A phenylalanine juts from a helix of the flagella synthesis protein FlgN, from Gammaproteobacteria, amid a largely hydrophobic stretch of surface. That surface is the target for a 91-residue minibinder.

Target sequence: MSLAKHLELQQQAIGQLVDLLEQERRALAQARVDGEKLRELTACKQVALQKLEQLESSRYAAQLKLGYGPGRKGALKAAHDADCLAAWRKMQALALRAREINASNGAALNLRMAYNQRIVSFLNTVIGSKLYGPDGRAQRDAI

Starting binder: NKVSDLSPEEVDRILDESGSEPSSEVANILASKLRALKKAGVSADTVLKAIDEEGERLLSQTSDPIKWRIILLIFLFVKRTMRQVYAEPNQ

Backbone model:
């Protein structure tokens, strides 16, 4: 498979991941979060990430086998020699956008999870420490 | 000065503008626990005072702005839900 074709497949897969990440961002922006929708998106993202890992592993193995050396330097040299620098840069831009959306979604999800997990704990603390004494007797002013 | 002094209208505004809402599962658990307190005869004033004391204690102990905001939203959401539950007709 040519490097140009491989980079096209990587661009398509990253594009699908970006679409999933944008759907997740919209779901996290809702006042009430649809938990089933988020689980579905997470499963789809994991499949997309596995495909991207396979494509990148294959690209990197070919880079090394062709003698371009490791890392970004080797990737740029391979893309230059194959007349694919524009495709390489487009792939990198899509990967950066995916990373940015994912980080923002992760922060939003963590905020919502902390909020949900602590609401019940807050009331339980109020019940246990403010309304009933440590011995379980009610401390009621109004009764 | 104090967050506990916010009017119900101010509480509603802050919660509505936050764009954050708990899951329906958590909201239902919270409402169920508050209904149990009401059924046990714990007065609205007693529950509100207890909520206010714990909320203010947590806010006073927190200097991180992100954690402070999370605690604020928890405090106000529980308080609003408590008022809604205690306003329900008894059956």
């Amino acid at each position: 498979m040519s490097l140009a074709k491989h980079l096209e497949l990587q661009q398509q897969a990253i594009g699908q991941l970006v679409d999933l990440l944008e759907q997740e961002r919209r779901a996290l922006a809702q006042a009430r979060v649809d938990g089933e929708k988020l689980r579905e998106l997470t499963a789809c993202k994991q499949v997309a990430l596995q495909k991207l890992e396979q494509l990148e592993s294959s690209r990197y193995a070919a880079q090394l086998k062709l003698g371009y050396g490791p890392g970004r330097k080797g990737a740029l040299k391979a893309a230059h020699d194959a007349d694919c620098l524009a495709a390489w840069r487009k792939m990198q831009a899509l990967a950066l956008r995916a990373r940015e959306i994912n980080a923002s979604n992760g922060a939003a999800l963590n905020l919502r999870m902390a909020y949900n997990q602590r609401i019940v704990s807050f009331l339980n603390t109020v019940i246990g420490s403010k309304l009933y004494g440590p011995d379980g007797r009610a401390q009621r002013d109004a009764i | 000065n104090k967050v506990s002094d916010l009017s119900p209208e101010e509480v509603d505004r802050i919660l509505d503008e936050s764009g954050s809402e708990p899951s329906s599962e958590v909201a239902n658990i919270l409402a169920s626990k508050l209904r149990a307190l009401k059924k046990a005869g714990v007065s609205a004033d007693t529950v509100l005072k207890a909520i206010d004391e714990e909320g203010e204690r947590l806010l006073s102990q927190t200097s991180d702005p992100i954690k402070w905001r999370i605690i604020l939203l928890i405090f106000l959401f529980v308080k609003r839900t408590m008022r809604q539950v205690y306003a329900e007709p008894n059956q």

The phenylalanine is FlgN's F122, and binder helices 3 and 4 surround it, while helix 2 lies along the target's I119, L123 and I127. Every structure and change in binding here comes from prediction, not measurement. Each trial alters the baseline, the best design so far, and its substitutions carry forward only if they improve on it.

## Trial 1: E21R, I51K, F75G

Problem: What happens with E21R in a binder loop, I51K in helix 3 and F75G in helix 4?

Solution: The trio is predicted to destabilize the complex greatly. In the baseline, E21 forms a salt bridge with target R32, while I51 and F75 rest against target F122. The variant cannot be placed reliably, but charge repulsion and lost hydrophobic packing are both plausible causes.

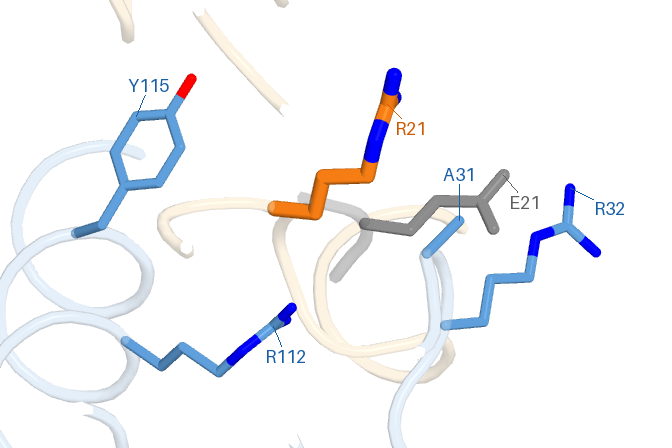
E21R near target R32 and Y115, with the old side chain gray, the new one orange and target residues blue. In every panel, a dashed line is a polar contact in that particular model; a bond that most other predictions lack is treated as absent in the text.

## Trial 2: V42E, A50W

Problem: How does the binder fare with V42E in a loop and A50W in helix 3?

Solution: The predicted effect is strongly negative. Small A50 sits against target K130 and L131, and V42 grazes that same leucine. No dependable model of the new complex emerges. Tryptophan may crowd the site, or glutamate may be poorly suited to a hydrophobic neighbour.

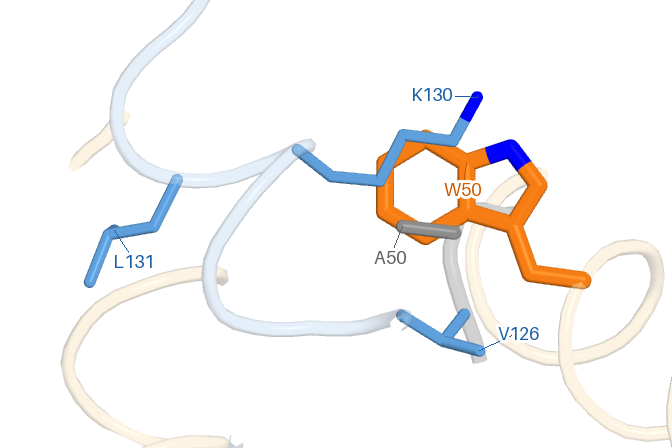
A50W beside target V126, K130 and L131.

## Trial 3: K33N, T46Y

Problem: What do K33N in helix 2 and T46Y in helix 3 do together?

Solution: They are predicted to destabilize the complex. K33 lies against target L123 and hydrogen-bonds to target N124, while T46 skims FlgN's L131, Q139 and D141. Asparagine might lack the reach, or tyrosine the room, though their new contacts are uncertain.

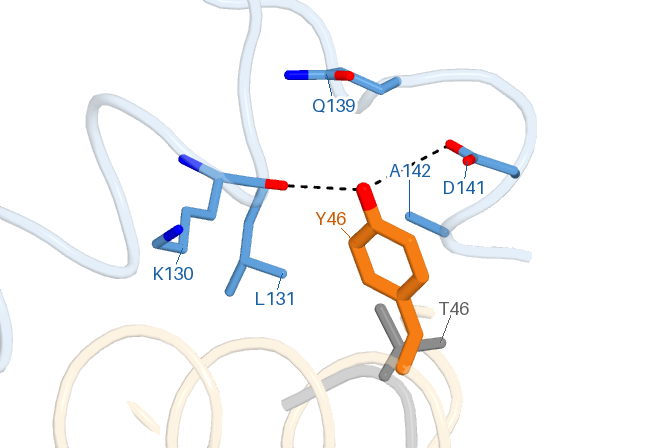
T46Y near target L131, Q139 and D141.

## Trial 4: L37A, V78T

Problem: What follows from L37A in helix 2 and V78T in helix 4?

Solution: The predicted effect is negative. L37 normally meets target I127 and L131, and V78 meets target F122. The variant's placement is unclear, but threonine's hydroxyl could be costly in a nonpolar spot. The shortened leucine's share cannot be separated here.

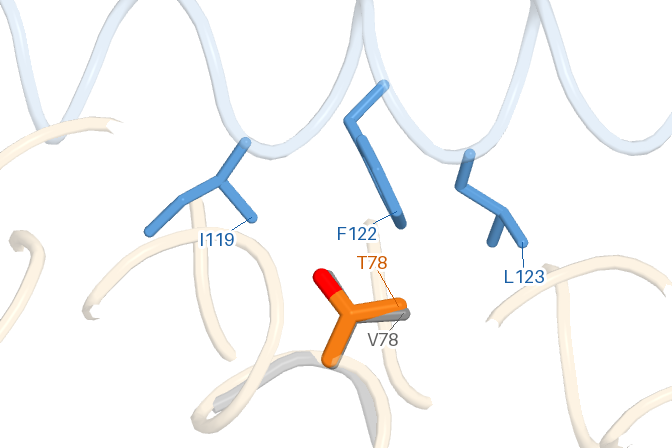
V78T, overlaid on the baseline pose, with target I119, F122 and L123.

## Trial 5: P8D, V78I

Problem: How about P8D in helix 1 with V78I in helix 4?

Solution: A large destabilization is predicted, with no trustworthy arrangement of the partners. P8 has no lasting target contact, whereas V78 touches target F122. Isoleucine may overfill a snug space, although aspartate could instead disturb the binder's own fold.

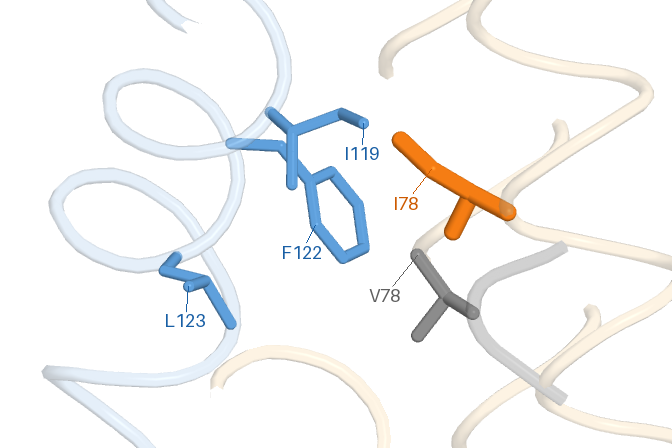
V78I beside target I119, F122 and L123.

## Trial 6: S23H, I51D, E54D

Problem: What comes of S23H in a loop, plus I51D and E54D in helix 3?

Solution: This set is predicted to destabilize the complex severely. S23 makes a backbone hydrogen bond with target N116, I51 contacts target F122, and E54 spans FlgN's F122, T125 and V126. The new geometry is unresolved, but short, charged aspartates seem poor partners for an aromatic face.

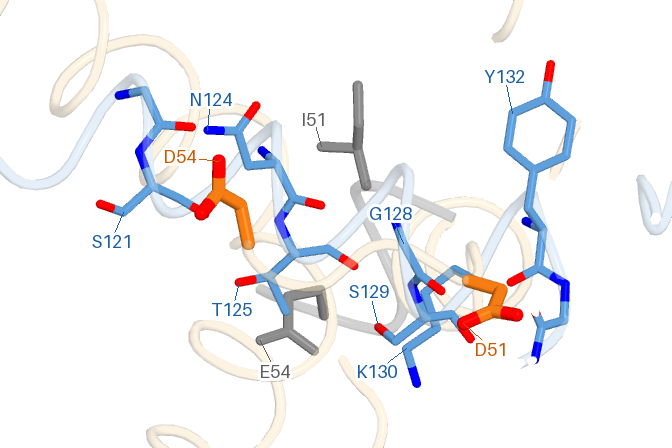
E54D and I51D, overlaid on the baseline pose, with target residues including S121, T125 and K130.

## Trial 7: S20M, S24E

Problem: What happens when two serines change, S20M in a loop and S24E in helix 2?

Solution: The pair is predicted to stabilize the complex and joins the baseline. S20 only brushes target Y115, whereas M20 settles against both that ring and target R112. Position 24 stays in marginal contact with target R32. Methionine's longer nonpolar reach is a likely explanation, though glutamate's attraction to arginine may contribute.

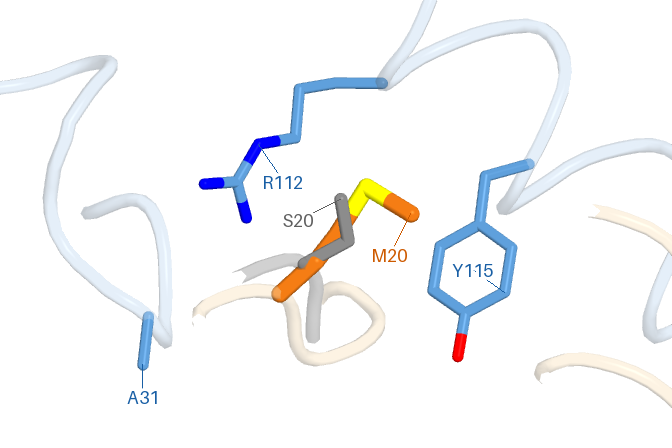
S20M with target A31, R112 and Y115.

## Trial 8: L73Y, F75I

Problem: How does helix 4 respond to L73Y and F75I?

Solution: The predicted effect is about neutral, so the baseline stays. I75 retains the contact with target F122, suggesting that the binder needs no ring here. Y73 engages target Y115 less than leucine does, and binder I70 loses target L111, without an evident net cost.

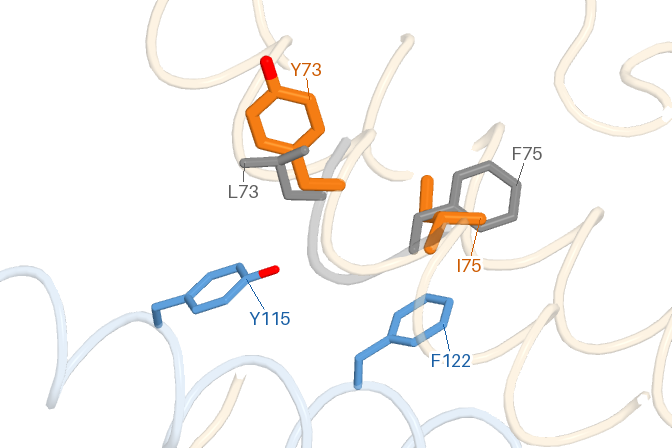
F75I and L73Y with target Y115 and F122.

## Trial 9: M20L, S43D, E54H

Problem: What do the loop substitutions M20L and S43D bring alongside E54H in helix 3?

Solution: Predicted stability hardly moves. L20 keeps methionine's contacts with target R112 and Y115, and position 43 remains off the interface. H54 gives up target K130 but still covers F122, T125 and V126, so a negative charge appears dispensable there.

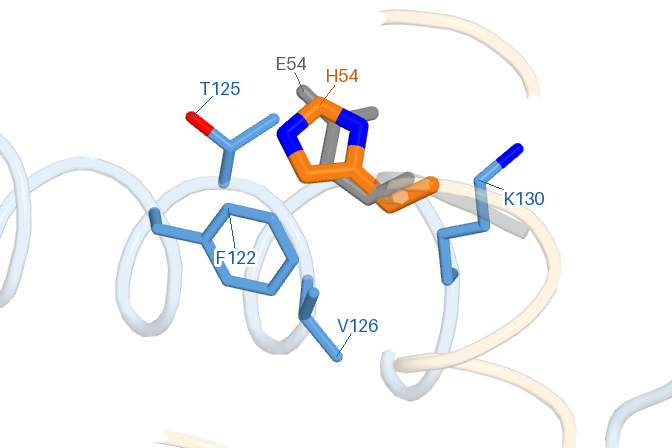
E54H against target F122, T125, V126 and K130.

## Trial 10: M20L, L37A, F77L

Problem: What if M20L comes with L37A in helix 2 and F77L in helix 4?

Solution: The complex is predicted to be about as stable as before. L20 holds target R112 and Y115, and L77 keeps target I119. A37 largely withdraws from target I127 and L131, but binder V42 picks up the latter, perhaps compensating. Binder P22 and L30 also lose target I119, and P22 loses target Y115.

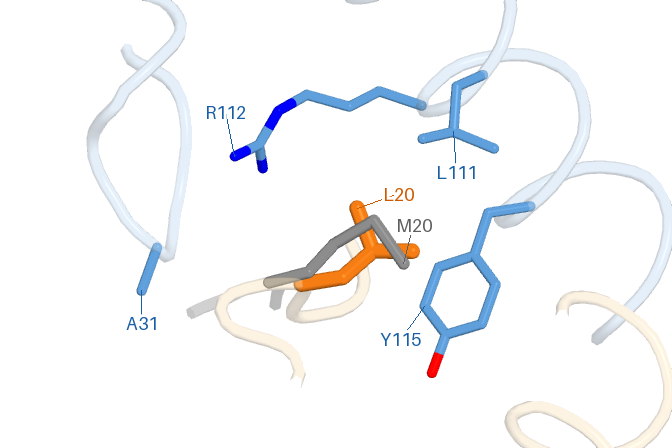
M20L among target A31, L111, R112 and Y115.

## Trial 11: M20L, L37A, V47I

Problem: And if M20L and L37A are joined by V47I in helix 3?

Solution: Again, little change is predicted. L20 preserves the packing at its position, while A37 leaves target I127 and L131 and merely grazes Y132. Binder I47 and V42 now press against target L131, suggesting that neighbours can cover for the missing leucine.

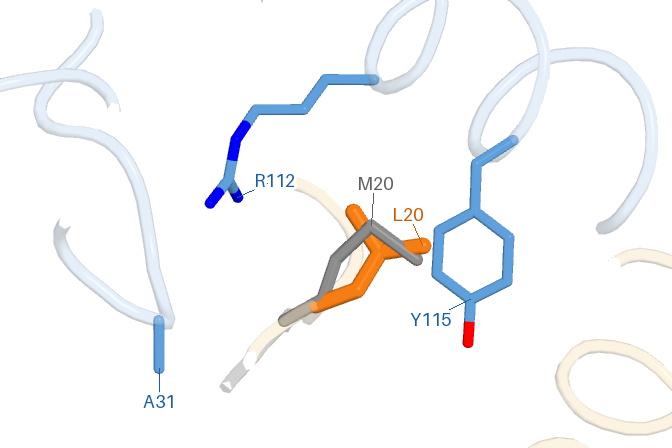
M20L beside target A31, R112 and Y115.

## Trial 12: S23D, K33E, E54K

Problem: What is the effect of S23D in a loop with the helical charge reversals K33E and E54K?

Solution: The predicted effect is essentially neutral. D23 keeps the backbone hydrogen bond to target N116 and adds further bonding and packing there. E33 still meets target L123, and K54 retains target F122, T125 and V126 while losing K130. At binder positions 33 and 54, side-chain length may matter more than charge.

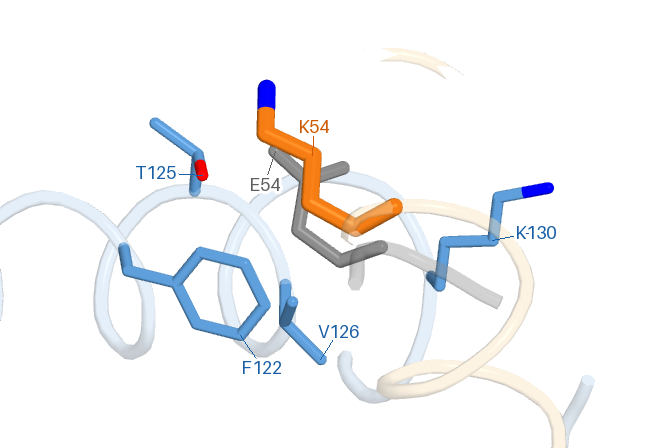
E54K with target F122, T125, V126 and K130.

## Trial 13: E24Y, E53Q

Problem: What does replacing two glutamates do, with E24Y in helix 2 and E53Q in helix 3?

Solution: Predicted stability stays roughly level, and neither substitution is kept. Y24 turns a glancing contact with target R32 into closer packing, while Q53 meets target K130 as glutamate does. The contacts do not explain why the added packing brings no gain.

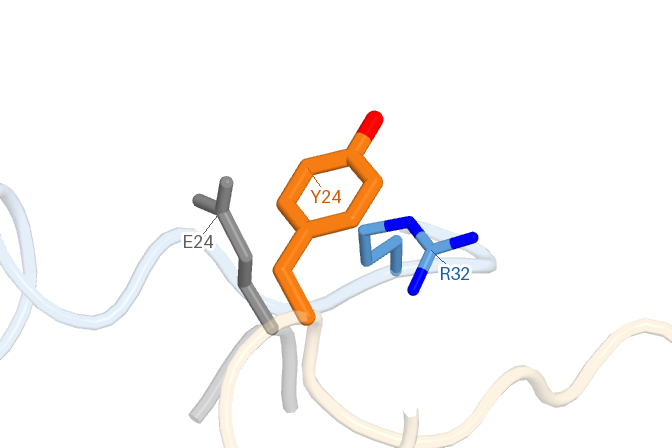
E24Y next to target R32.

## Trial 14: I29Y, I74A, F77N

Problem: How do I29Y in helix 2 and I74A and F77N in helix 4 play out?

Solution: Together they are predicted to stabilize the complex, and all three enter the baseline. Where I29 only skims target V120, Y29 lies against FlgN's V120 and L123 and hydrogen-bonds to its N124. N77 keeps target I119 and adds a hydrogen bond to target Y115.

A74 retains target R118 and I119 but loses Y115 and F122. Meanwhile, binder I70 gains target Y115 and R118, and binder L30 loses target I119. The new hydrogen bonds and repacking may outweigh the lost bulk, but no single substitution can take the credit.

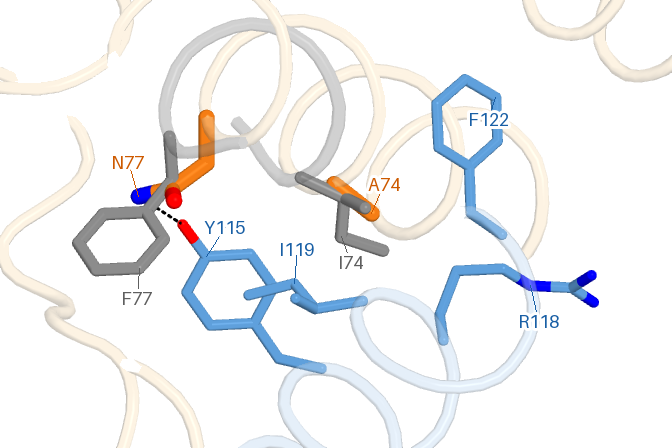
I74A and F77N with target Y115, R118, I119 and F122.

## Trial 15: L34S, V42S

Problem: What happens with L34S in helix 2 and V42S in the following loop?

Solution: No appreciable change is predicted, and the baseline stands. The serines give up L34's contact with target L123 and V42's light touch on target L131 and A138. Binder I51 gains target V126, which may offset the losses.

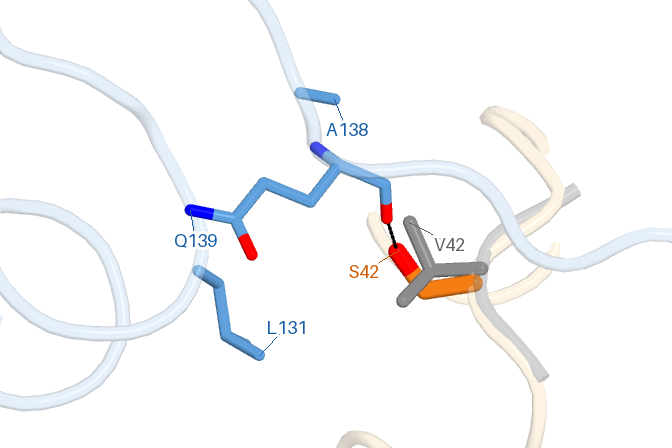
V42S near target L131, A138 and Q139.

## Trial 16: S23T, E53M, A74E

Problem: What results from S23T in a loop, E53M in helix 3 and A74E in helix 4?

Solution: The predicted effect is sharply negative. In the baseline, S23 hydrogen-bonds to target N116, E53 meets target K130, and A74 nestles against target R118 and I119. The variant has no reliable bound model. Burying glutamate beside that isoleucine could be costly despite the nearby arginine, though the other substitutions may contribute.

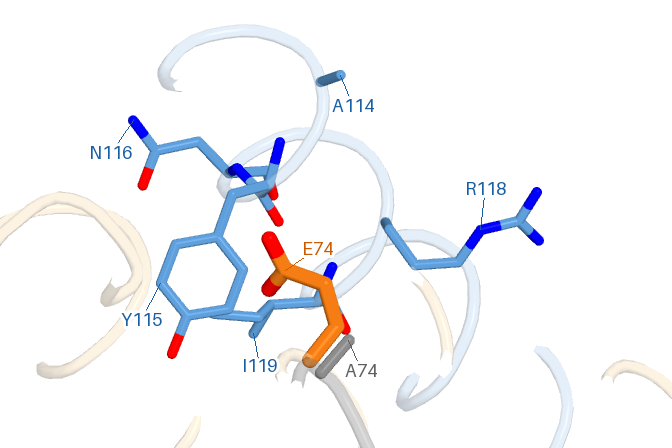
A74E, overlaid on the baseline pose, with target Y115, R118 and I119.

## What FlgN wants from a binder

The best design overall comes from trial 14 and carries S20M, S24E, I29Y, I74A and F77N. Relative to the start, these are predicted to stabilize the complex greatly.

Final binder: NKVSDLSPEEVDRILDESGMEPSEEVANYLASKLRALKKAGVSADTVLKAIDEEGERLLSQTSDPIKWRIILLAFLNVKRTMRQVYAEPNQ

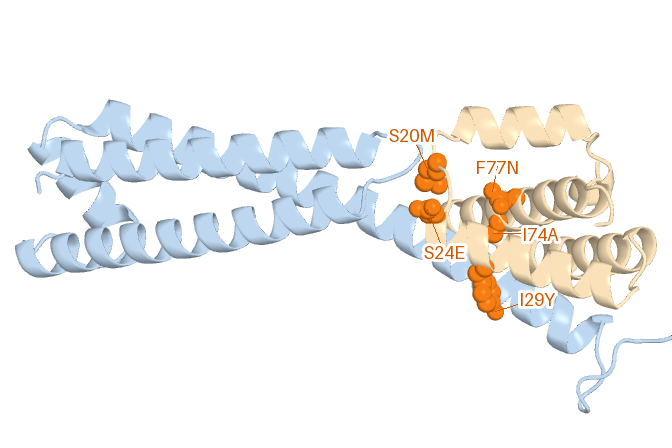
The final complex, with FlgN pale blue, the binder pale orange and side chains that differ from the start as orange spheres.

The predictions favor a hydrophobic collar around target F122, built from binder I51, L58, F75 and V78, with isoleucine also tolerated at 75. Next to it, position 54 accepts glutamate, histidine or lysine.

Farther out, they favor methionine or leucine at binder position 20 against target R112 and Y115, and retaining E21's salt bridge to target R32. Binder Y29 and N77, which hydrogen-bond to target N124 and Y115 respectively, are favored in combination with a small A74. Binder positions 34 and 37 appear more forgiving.

The predictions disfavor combinations that put a charge at binder position 51 or 74, glycine at 75 or tryptophan at 50, or that replace V78 with threonine or isoleucine. Each of those substitutions comes with others, so the individual warnings remain inferences.